# Side-chain replacements in a nanobody against an ArnR1-like winged helix-turn-helix domain

A surface that mixes charged, polar and greasy side chains poses a chemical problem: a binder must cover the hydrocarbon while finding partners for the polar groups it takes away from water. Here that surface is formed by helices, strands and loops of an ArnR1-like winged helix-turn-helix domain-containing protein from a Candidatus Bathyarchaeota archaeon. The binder is a nanobody (VHH).

Every structure and outcome described here comes from computation, and none from experiment.

Target sequence: MGNRTKYDICFGILKAVKEGCSKPTHIMHLTNLNPNALEVYLSLLSRHGLISRKLNSRRGGPDYEITRKGKEAILRMRKVAELLPLSRSKQQTI

Starting nanobody: QVQLQESGGGLVQAGGSLRLSCAASGSTISNYIMDWDRQAPGKQRELVATINVNSYTNYADSVKGRFTISRDNAKNTVYLQMNSLKPEDTAVYYCNARDERAIYRGREYWGQGTQVTVSS

Backbone model:
Amino acid sequence: MGNRTKYDICFGILKAVKEGCSKPTHIMHLTNLNPNALEVYLSLLSRHGLISRKLNSRRGGPDYEITRKGKEAILRMRKVAELLPLSRSKQQTI
Amino acid sequence: QVQLQESGGGLVQAGGSLRLSCAASGSTISNYIMDWDRQAPGKQRELVATINVNSYTNYADSVKGRFTISRDNAKNTVYLQMNSLKPEDTAVYYCNARDERAIYRGREYWGQGTQVTVSS
Repeated sequence: MGNRTKYDICFGILKAVKEGCSKPTHIMHLTNLNPNALEVYLSLLSRHGLISRKLNSRRGGPDYEITRKGKEAILRMRKVAELLPLSRSKQQTI
Repeated sequence: QVQLQESGGGLVQAGGSLRLSCAASGSTISNYIMDWDRQAPGKQRELVATINVNSYTNYADSVKGRFTISRDNAKNTVYLQMNSLKPEDTAVYYCNARDERAIYRGREYWGQGTQVTVSS
């Protein structure tokens, strides 16, 4: 039972959106979140300018794309993990 | 419930400028993501500019460097400054609001639009 931190969840959403997953329902599936959690995290990321409404999408609901700041956040989060590697596996680290 | 009314459209020569306003009523816009969309005859509506609750902005490539979205929460109003206008910018421009905290499943609110016509 590996509970994800808020940073792990945000990182997963940012990666999904960076890879072109723009629809909230697809993001929810890829990140294994329930609808209430997805709304909280999308709001958080949007409020801080890490994702934004997709600019060339059809109207039918809000689709999202990653921003320059969001790409920077991914890069910096990877750098932290590189400098302080932590295992997500019980048998790899403590 | 938010009601939105656009104004400031009109006829302008290419190279000119216009400033659109979107006045909101019924609720403050301070928690709303605000968009400007446009729809040219025979085309689908397209999102051209967005501004979030913390004033982070993003723009369609076709308007970057020419259009500026801004918000004034004290006046409950959003603006679109349009410079260096081209005939291709001719469209009805719509204001849109969505509560940032209901970003996934919340209701969108639309204005009725304002016509912008750019002559060559």

Residues are numbered sequentially along each chain, without an antibody numbering scheme. Each mutant is made from the current lead, initially the starting nanobody, and compared with it.

## Asn58Asp

Asn58Asp in CDR2 gives a predicted loss. The binder's asparagine rests against target Leu55 and hydrogen-bonds to target Glu65. Aspartate has nearly the same shape, but keeps neither contact and places a negative charge beside Glu65. Trading a hydrogen-bond donor for a repelling carboxylate probably explains the loss, and Asn58 stays.

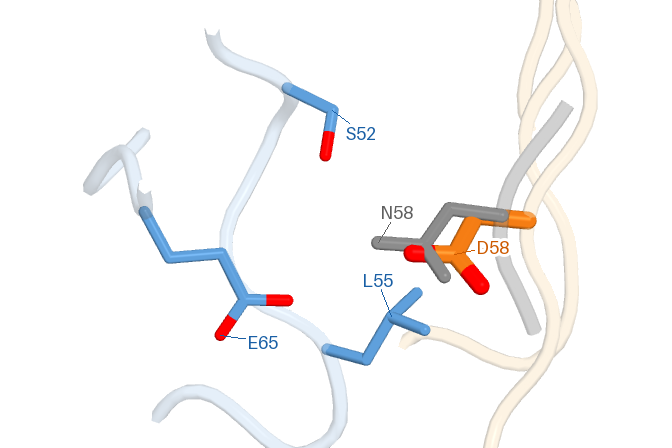
Asn58Asp near target Ser52, Leu55 and Glu65, with the old side chain gray, the new one orange and target residues blue. These views use one predicted model apiece and draw its polar contacts as dashes; only those that persist from model to model count as bonds in the text.

## Thr28Ser and Glu100Asn

Thr28Ser in CDR1 with Glu100Asn in CDR3 is predicted to destabilize the complex severely, leaving no reliable binding geometry. In the lead, Thr28 has no lasting contact with the target, whereas Glu100 hydrogen-bonds to target Ser43 and forms a salt bridge with target Arg47. Losing the carboxylate is the likelier cause, but the replacements are not tested separately. Both are discarded.

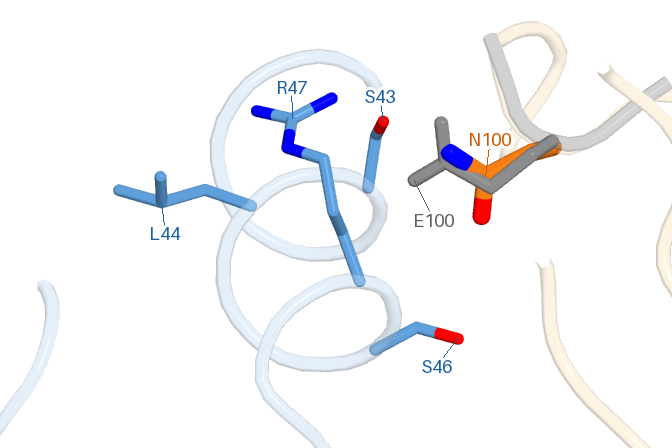
Glu100Asn laid onto the earlier design's pose, with target Ser43, Leu44, Ser46 and Arg47.

## Arg98Ala and Tyr104Gly

The CDR3 pair Arg98Ala and Tyr104Gly brings a large predicted loss, and the nanobody can no longer be placed with confidence. The binder's Arg98 sits near the like charge of target Arg53. Tyr104 lies across target Pro24, Pro35, Leu38 and Glu39, with a backbone hydrogen bond to Glu39. Glycine removes that broad ring and may loosen the loop, but the blame cannot be divided between the replacements. Neither is kept.

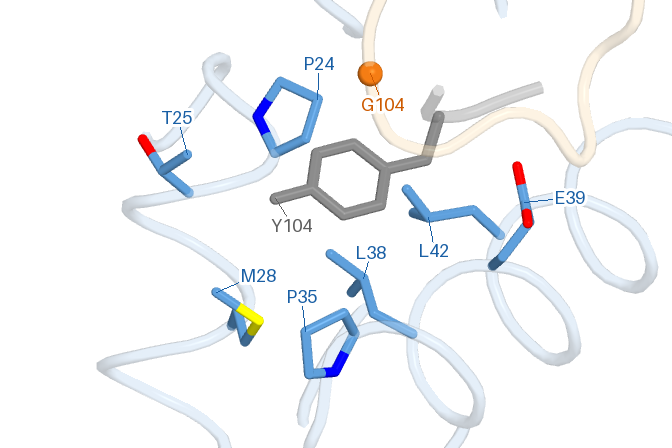
Tyr104Gly superimposed on the earlier design's pose, with target Pro24, Thr25, Met28, Pro35, Leu38, Glu39 and Leu42.

## Ile103Leu

With Ile103Leu in CDR3, the modelled interaction gets stronger. Leucine retains the backbone hydrogen bonds to target Glu39 and Tyr64 and the packing against target Leu42 and Tyr64, but no longer presses on Ser43. Nearby, the binder's Glu100 gives up its side-chain hydrogen bond to Ser43 and its salt bridge to Arg47, and instead touches and hydrogen-bonds to target Ser46.

Moving the branch point one carbon away from the backbone may let the loop seat more comfortably, although the contacts alone show no obvious advantage. This mutant becomes the current lead.

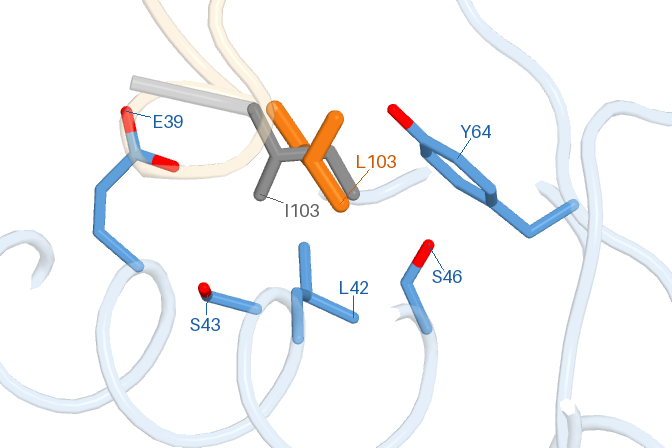
Ile103Leu among target Glu39, Leu42, Ser43, Ser46 and Tyr64.

## Tyr59His

Tyr59His in CDR2 leaves the modelled interaction essentially unchanged. Either ring only grazes target Leu55, so there seems to be little for the smaller, more polar side chain to disturb. The lead retains tyrosine.

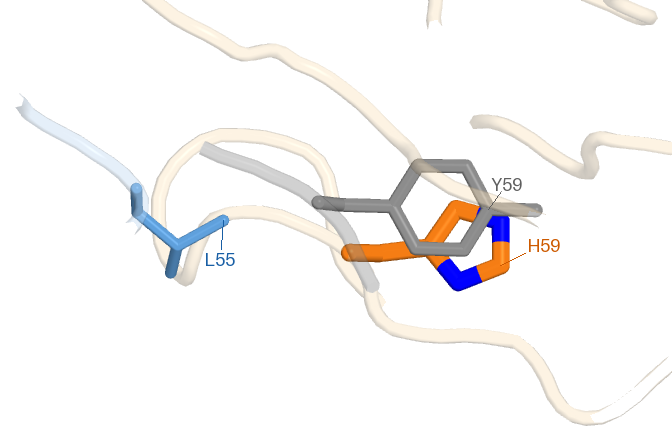
Tyr59His beside target Leu55.

## Arg98Glu

Arg98Glu in CDR3 is predicted to destabilize the complex greatly, and no dependable pose remains. In the current lead, the binder's arginine is close to target Arg53 and also packs against target Pro62.

Reversing the charge might seem to turn repulsion into attraction. However, the binder's Glu108 already pairs with Arg53, and another acid could crowd that region with negative charge. Arginine may also support the shape of CDR3. These are inferences that the contacts cannot settle. Arg98 stays.

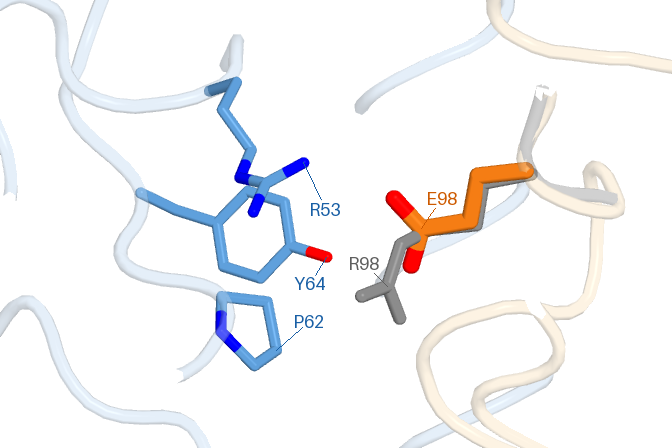
Arg98Glu laid onto the earlier design's pose, near target Arg53, Pro62 and Tyr64.

## Asn31Asp and Tyr59Phe

Combining Asn31Asp in CDR1 with Tyr59Phe in CDR2 gives no clear predicted gain or loss. The binder's Asn31 only brushes target Arg47, and aspartate forms no stable contact despite its complementary charge. Phenylalanine skims target Leu55 as tyrosine does. Both positions appear peripheral, and the lead is unchanged.

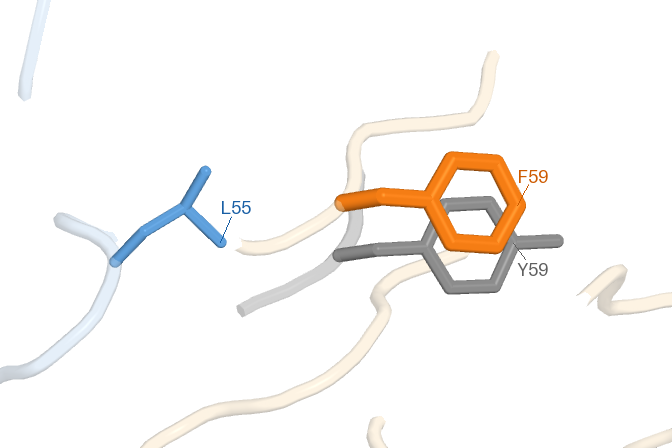
Tyr59Phe next to target Leu55.

## Ile33Leu and Tyr59His

Ile33Leu in CDR1 together with Tyr59His in CDR2 yields a predicted gain. The binder's Ile33 has only a glancing contact with target Ser46, while leucine packs against target Arg53, whose long side chain offers hydrocarbon surface as well as charge. The binder's Thr50 also closes onto Arg53, and its framework Leu47 gains a backbone-to-backbone hydrogen bond with target Asn56.

His59 remains at the fringe of target Leu55. Since Tyr59His alone makes no difference on the same lead, Leu33 probably drives the gain. Both replacements pass into the current lead.

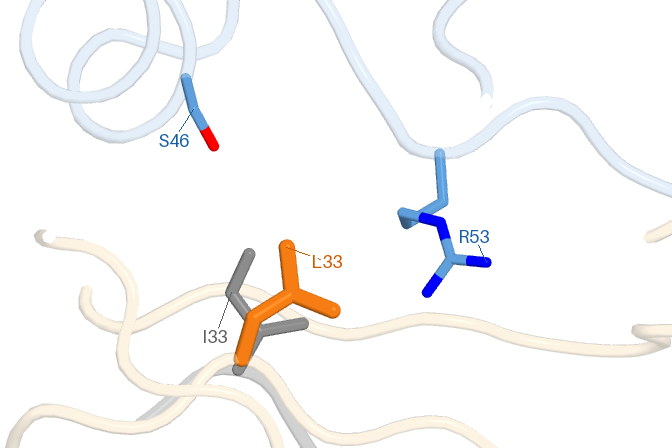
Ile33Leu with target Ser46 and Arg53.

## Leu103Tyr

The modelled interaction gets much weaker with Leu103Tyr in CDR3. Tyrosine still packs on target Leu42 and Tyr64, reaches further to Ser43, Ser46, Ile51 and Arg53, and hydrogen-bonds to the Arg53 backbone. Yet the backbone hydrogen bond to Tyr64 disappears.

Elsewhere the binder gains some contacts but loses the packing of Thr50 on target Arg53, Arg98 on target Pro62 and Tyr104 on target Thr25. The ring seems too bulky to fit without displacing its neighbours, so touching more of the target need not mean fitting it better. Leu103 stays.

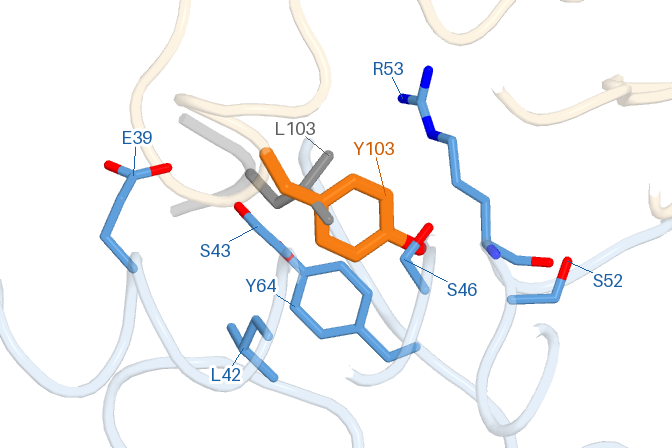
Leu103Tyr among target Glu39, Leu42, Ser43, Ser46, Ser52, Arg53 and Tyr64.

## Glu100Asp

Glu100Asp in CDR3 is predicted to leave the stability of the complex about where it was. Glutamate hydrogen-bonds to target Ser46 and lies against Ser46 and Arg47. The shorter aspartate trades these contacts for a side-chain hydrogen bond to target Ser43 and a salt bridge with Arg47, while the backbone bond to Ser43 persists. The two arrangements appear roughly equivalent, and the lead keeps glutamate.

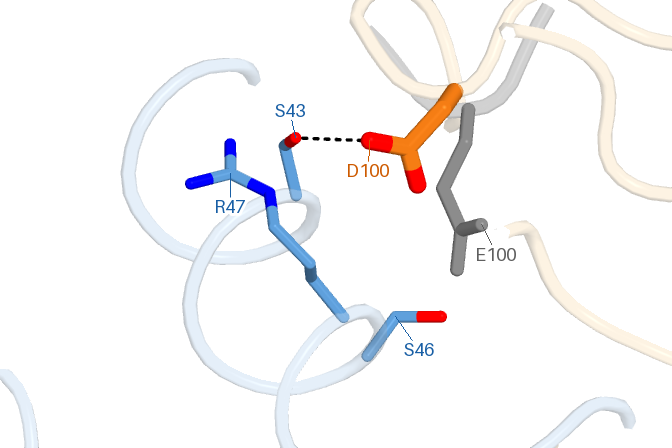
Glu100Asp beside target Ser43, Ser46 and Arg47.

## Arg107Pro

Arg107Pro in CDR3 has no appreciable predicted effect. Neither residue makes a sustained contact with the target, and the loop evidently tolerates proline's restricted backbone here. The replacement is not carried forward.

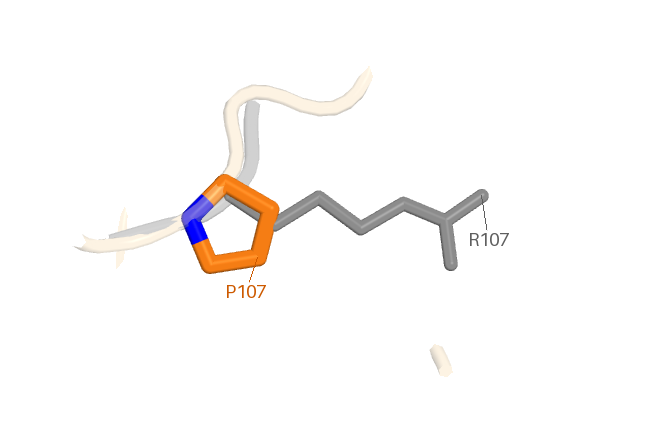
Arg107Pro, with no target residue close enough to be drawn.

## Leu33Ile and Glu100Asp

Leu33Ile in CDR1 plus Glu100Asp in CDR3 is predicted to destabilize the complex. Back as isoleucine, the binder's residue 33 leaves target Arg53 and only grazes Ser46, and the binder's Thr50 loses its hold on Arg53 too. Asp100 makes the same contacts with target Ser43 and Arg47 as in the neutral single mutant. The loss therefore points to position 33 and supports the value of packing around Arg53. The lead stands.

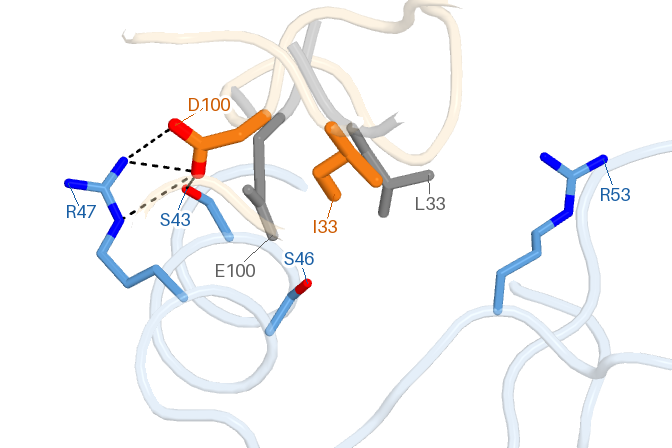
Glu100Asp and Leu33Ile with target Ser43, Ser46, Arg47 and Arg53.

## His59Val and Leu103Phe

A large predicted loss follows His59Val in CDR2 with Leu103Phe in CDR3, and the mutant has no trustworthy pose. The lead's His59 scarcely meets target Leu55, whereas Leu103 is seated against target Leu42 and Tyr64. The similar outcome with tyrosine at 103 makes aromatic bulk the suspect, though this pair alone cannot establish it. Both replacements are dropped.

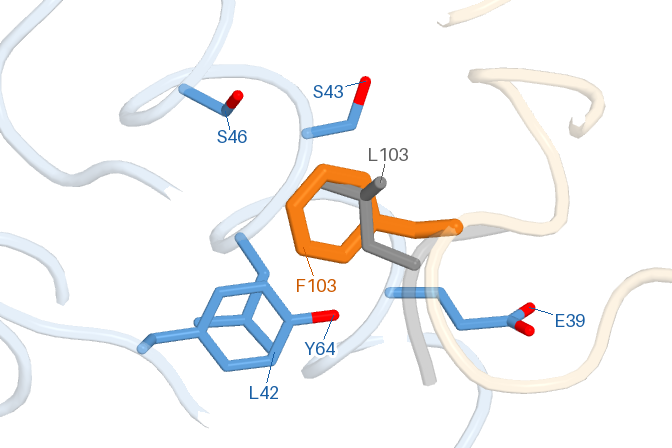
Leu103Phe with target Glu39, Leu42, Ser43, Ser46 and Tyr64.

## His59Val

On its own, His59Val in CDR2 makes the modelled interaction neither stronger nor weaker. Valine has the same marginal contact with target Leu55 as histidine. This implicates Phe103 in the preceding loss. The lead keeps His59.

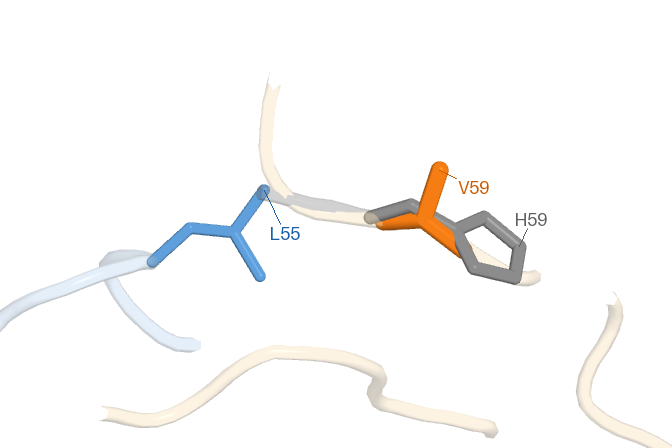
His59Val beside target Leu55.

## Tyr56Asp and Tyr104Lys

Tyr56Asp in CDR2 and Tyr104Lys in CDR3 together are predicted to destabilize the complex sharply, with no convincing placement of the nanobody. The lead's Tyr56 covers target His48 and Gly49 and hydrogen-bonds to Lys69. Its Tyr104 spreads over target Pro24, Thr25, Met28, Pro35, Leu38 and Glu39.

Each new charge has a potential partner, Lys69 for aspartate and Glu39 for lysine, but neither side chain offers a ring's flat packing surface. Either replacement or both could be responsible, and both tyrosines stay.

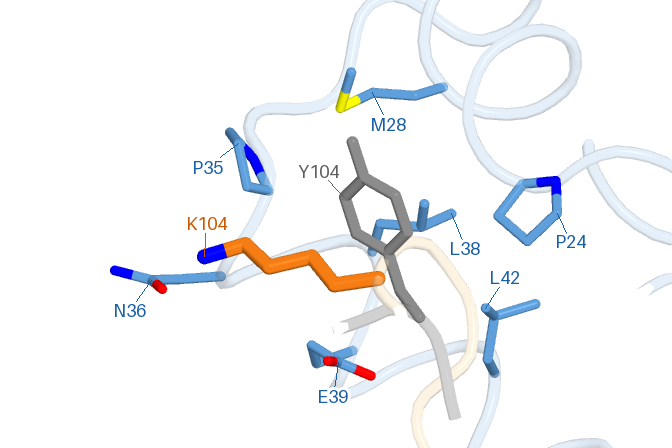
Tyr104Lys overlaid on the earlier design's pose, with target Pro24, Met28, Pro35, Asn36, Leu38, Glu39 and Leu42.

## Arg101Pro

Arg101Pro in CDR3 makes the modelled interaction far weaker, and the binding geometry becomes uncertain. The binder's arginine only lightly touches target Glu39, Ser43 and Arg47, so lost contacts hardly explain this. Proline removes a backbone NH and restricts rotation, which may distort the stretch carrying the binder's Glu100, Leu103 and Tyr104. Arg101 is retained.

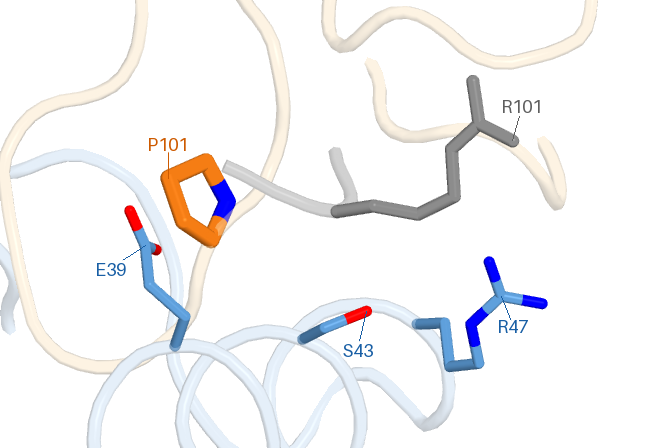
Arg101Pro laid onto the earlier design's pose, near target Glu39, Ser43 and Arg47.

## Tyr56His

For Tyr56His in CDR2, the predicted stability is much the same as the lead's. Histidine preserves the packing on target His48 and Gly49, and exchanges the hydrogen bond to target Lys69 for one to the Arg47 backbone. A smaller polar ring appears sufficient, but with no advantage the lead keeps Tyr56.

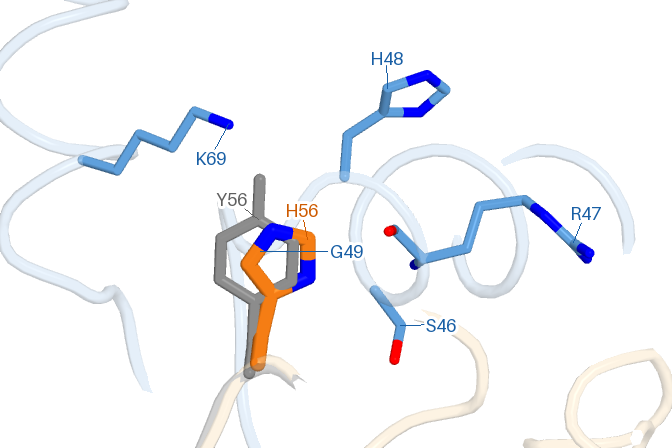
Tyr56His among target Ser46, Arg47, His48, Gly49 and Lys69.

## The final design

The best design overall carries Ile33Leu, Tyr59His and Ile103Leu. It shows a large predicted gain over the starting nanobody, and its interface is modelled with confidence.

Final sequence: QVQLQESGGGLVQAGGSLRLSCAASGSTISNYLMDWDRQAPGKQRELVATINVNSYTNHADSVKGRFTISRDNAKNTVYLQMNSLKPEDTAVYYCNARDERALYRGREYWGQGTQVTVSS

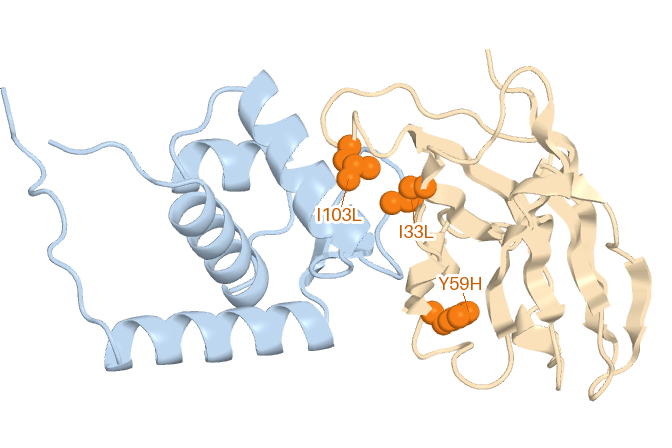
The whole final complex, with the target pale blue, the binder pale orange and side chains that differ from the start shown as orange spheres.

## What this target wants from a binder

The predictions favor a CDR3 that lies closely along the target helix bearing Glu39, Leu42 and Ser43, held by backbone hydrogen bonds. Binder position 103 does best with leucine against target Leu42 and Tyr64. Position 100 accepts either acidic residue beside target Ser43, Ser46 and Arg47. Tyr104 covers the patch around target Pro24 and Pro35 and seems worth keeping, although it is only ever replaced alongside another residue.

Around target Arg53, the models favor packing from binder Leu33, supported by Thr50 and Leu47. Binder Asp35 and Glu108 form salt bridges with target Arg53 and Arg59, and framework Asp37 and Trp110 also engage Arg59, though none of these binder residues is varied. In CDR2, the predictions prefer neutral asparagine at 58, facing target Glu65, and accept tyrosine or histidine at 56, over target His48 and Gly49.

Binder positions 31, 59 and 107 appear tolerant of the replacements tried. The predictions argue against an aromatic ring at 103, proline at 101, an acid at 58 and charge reversal at 98, even though Arg98 sits beside a like charge.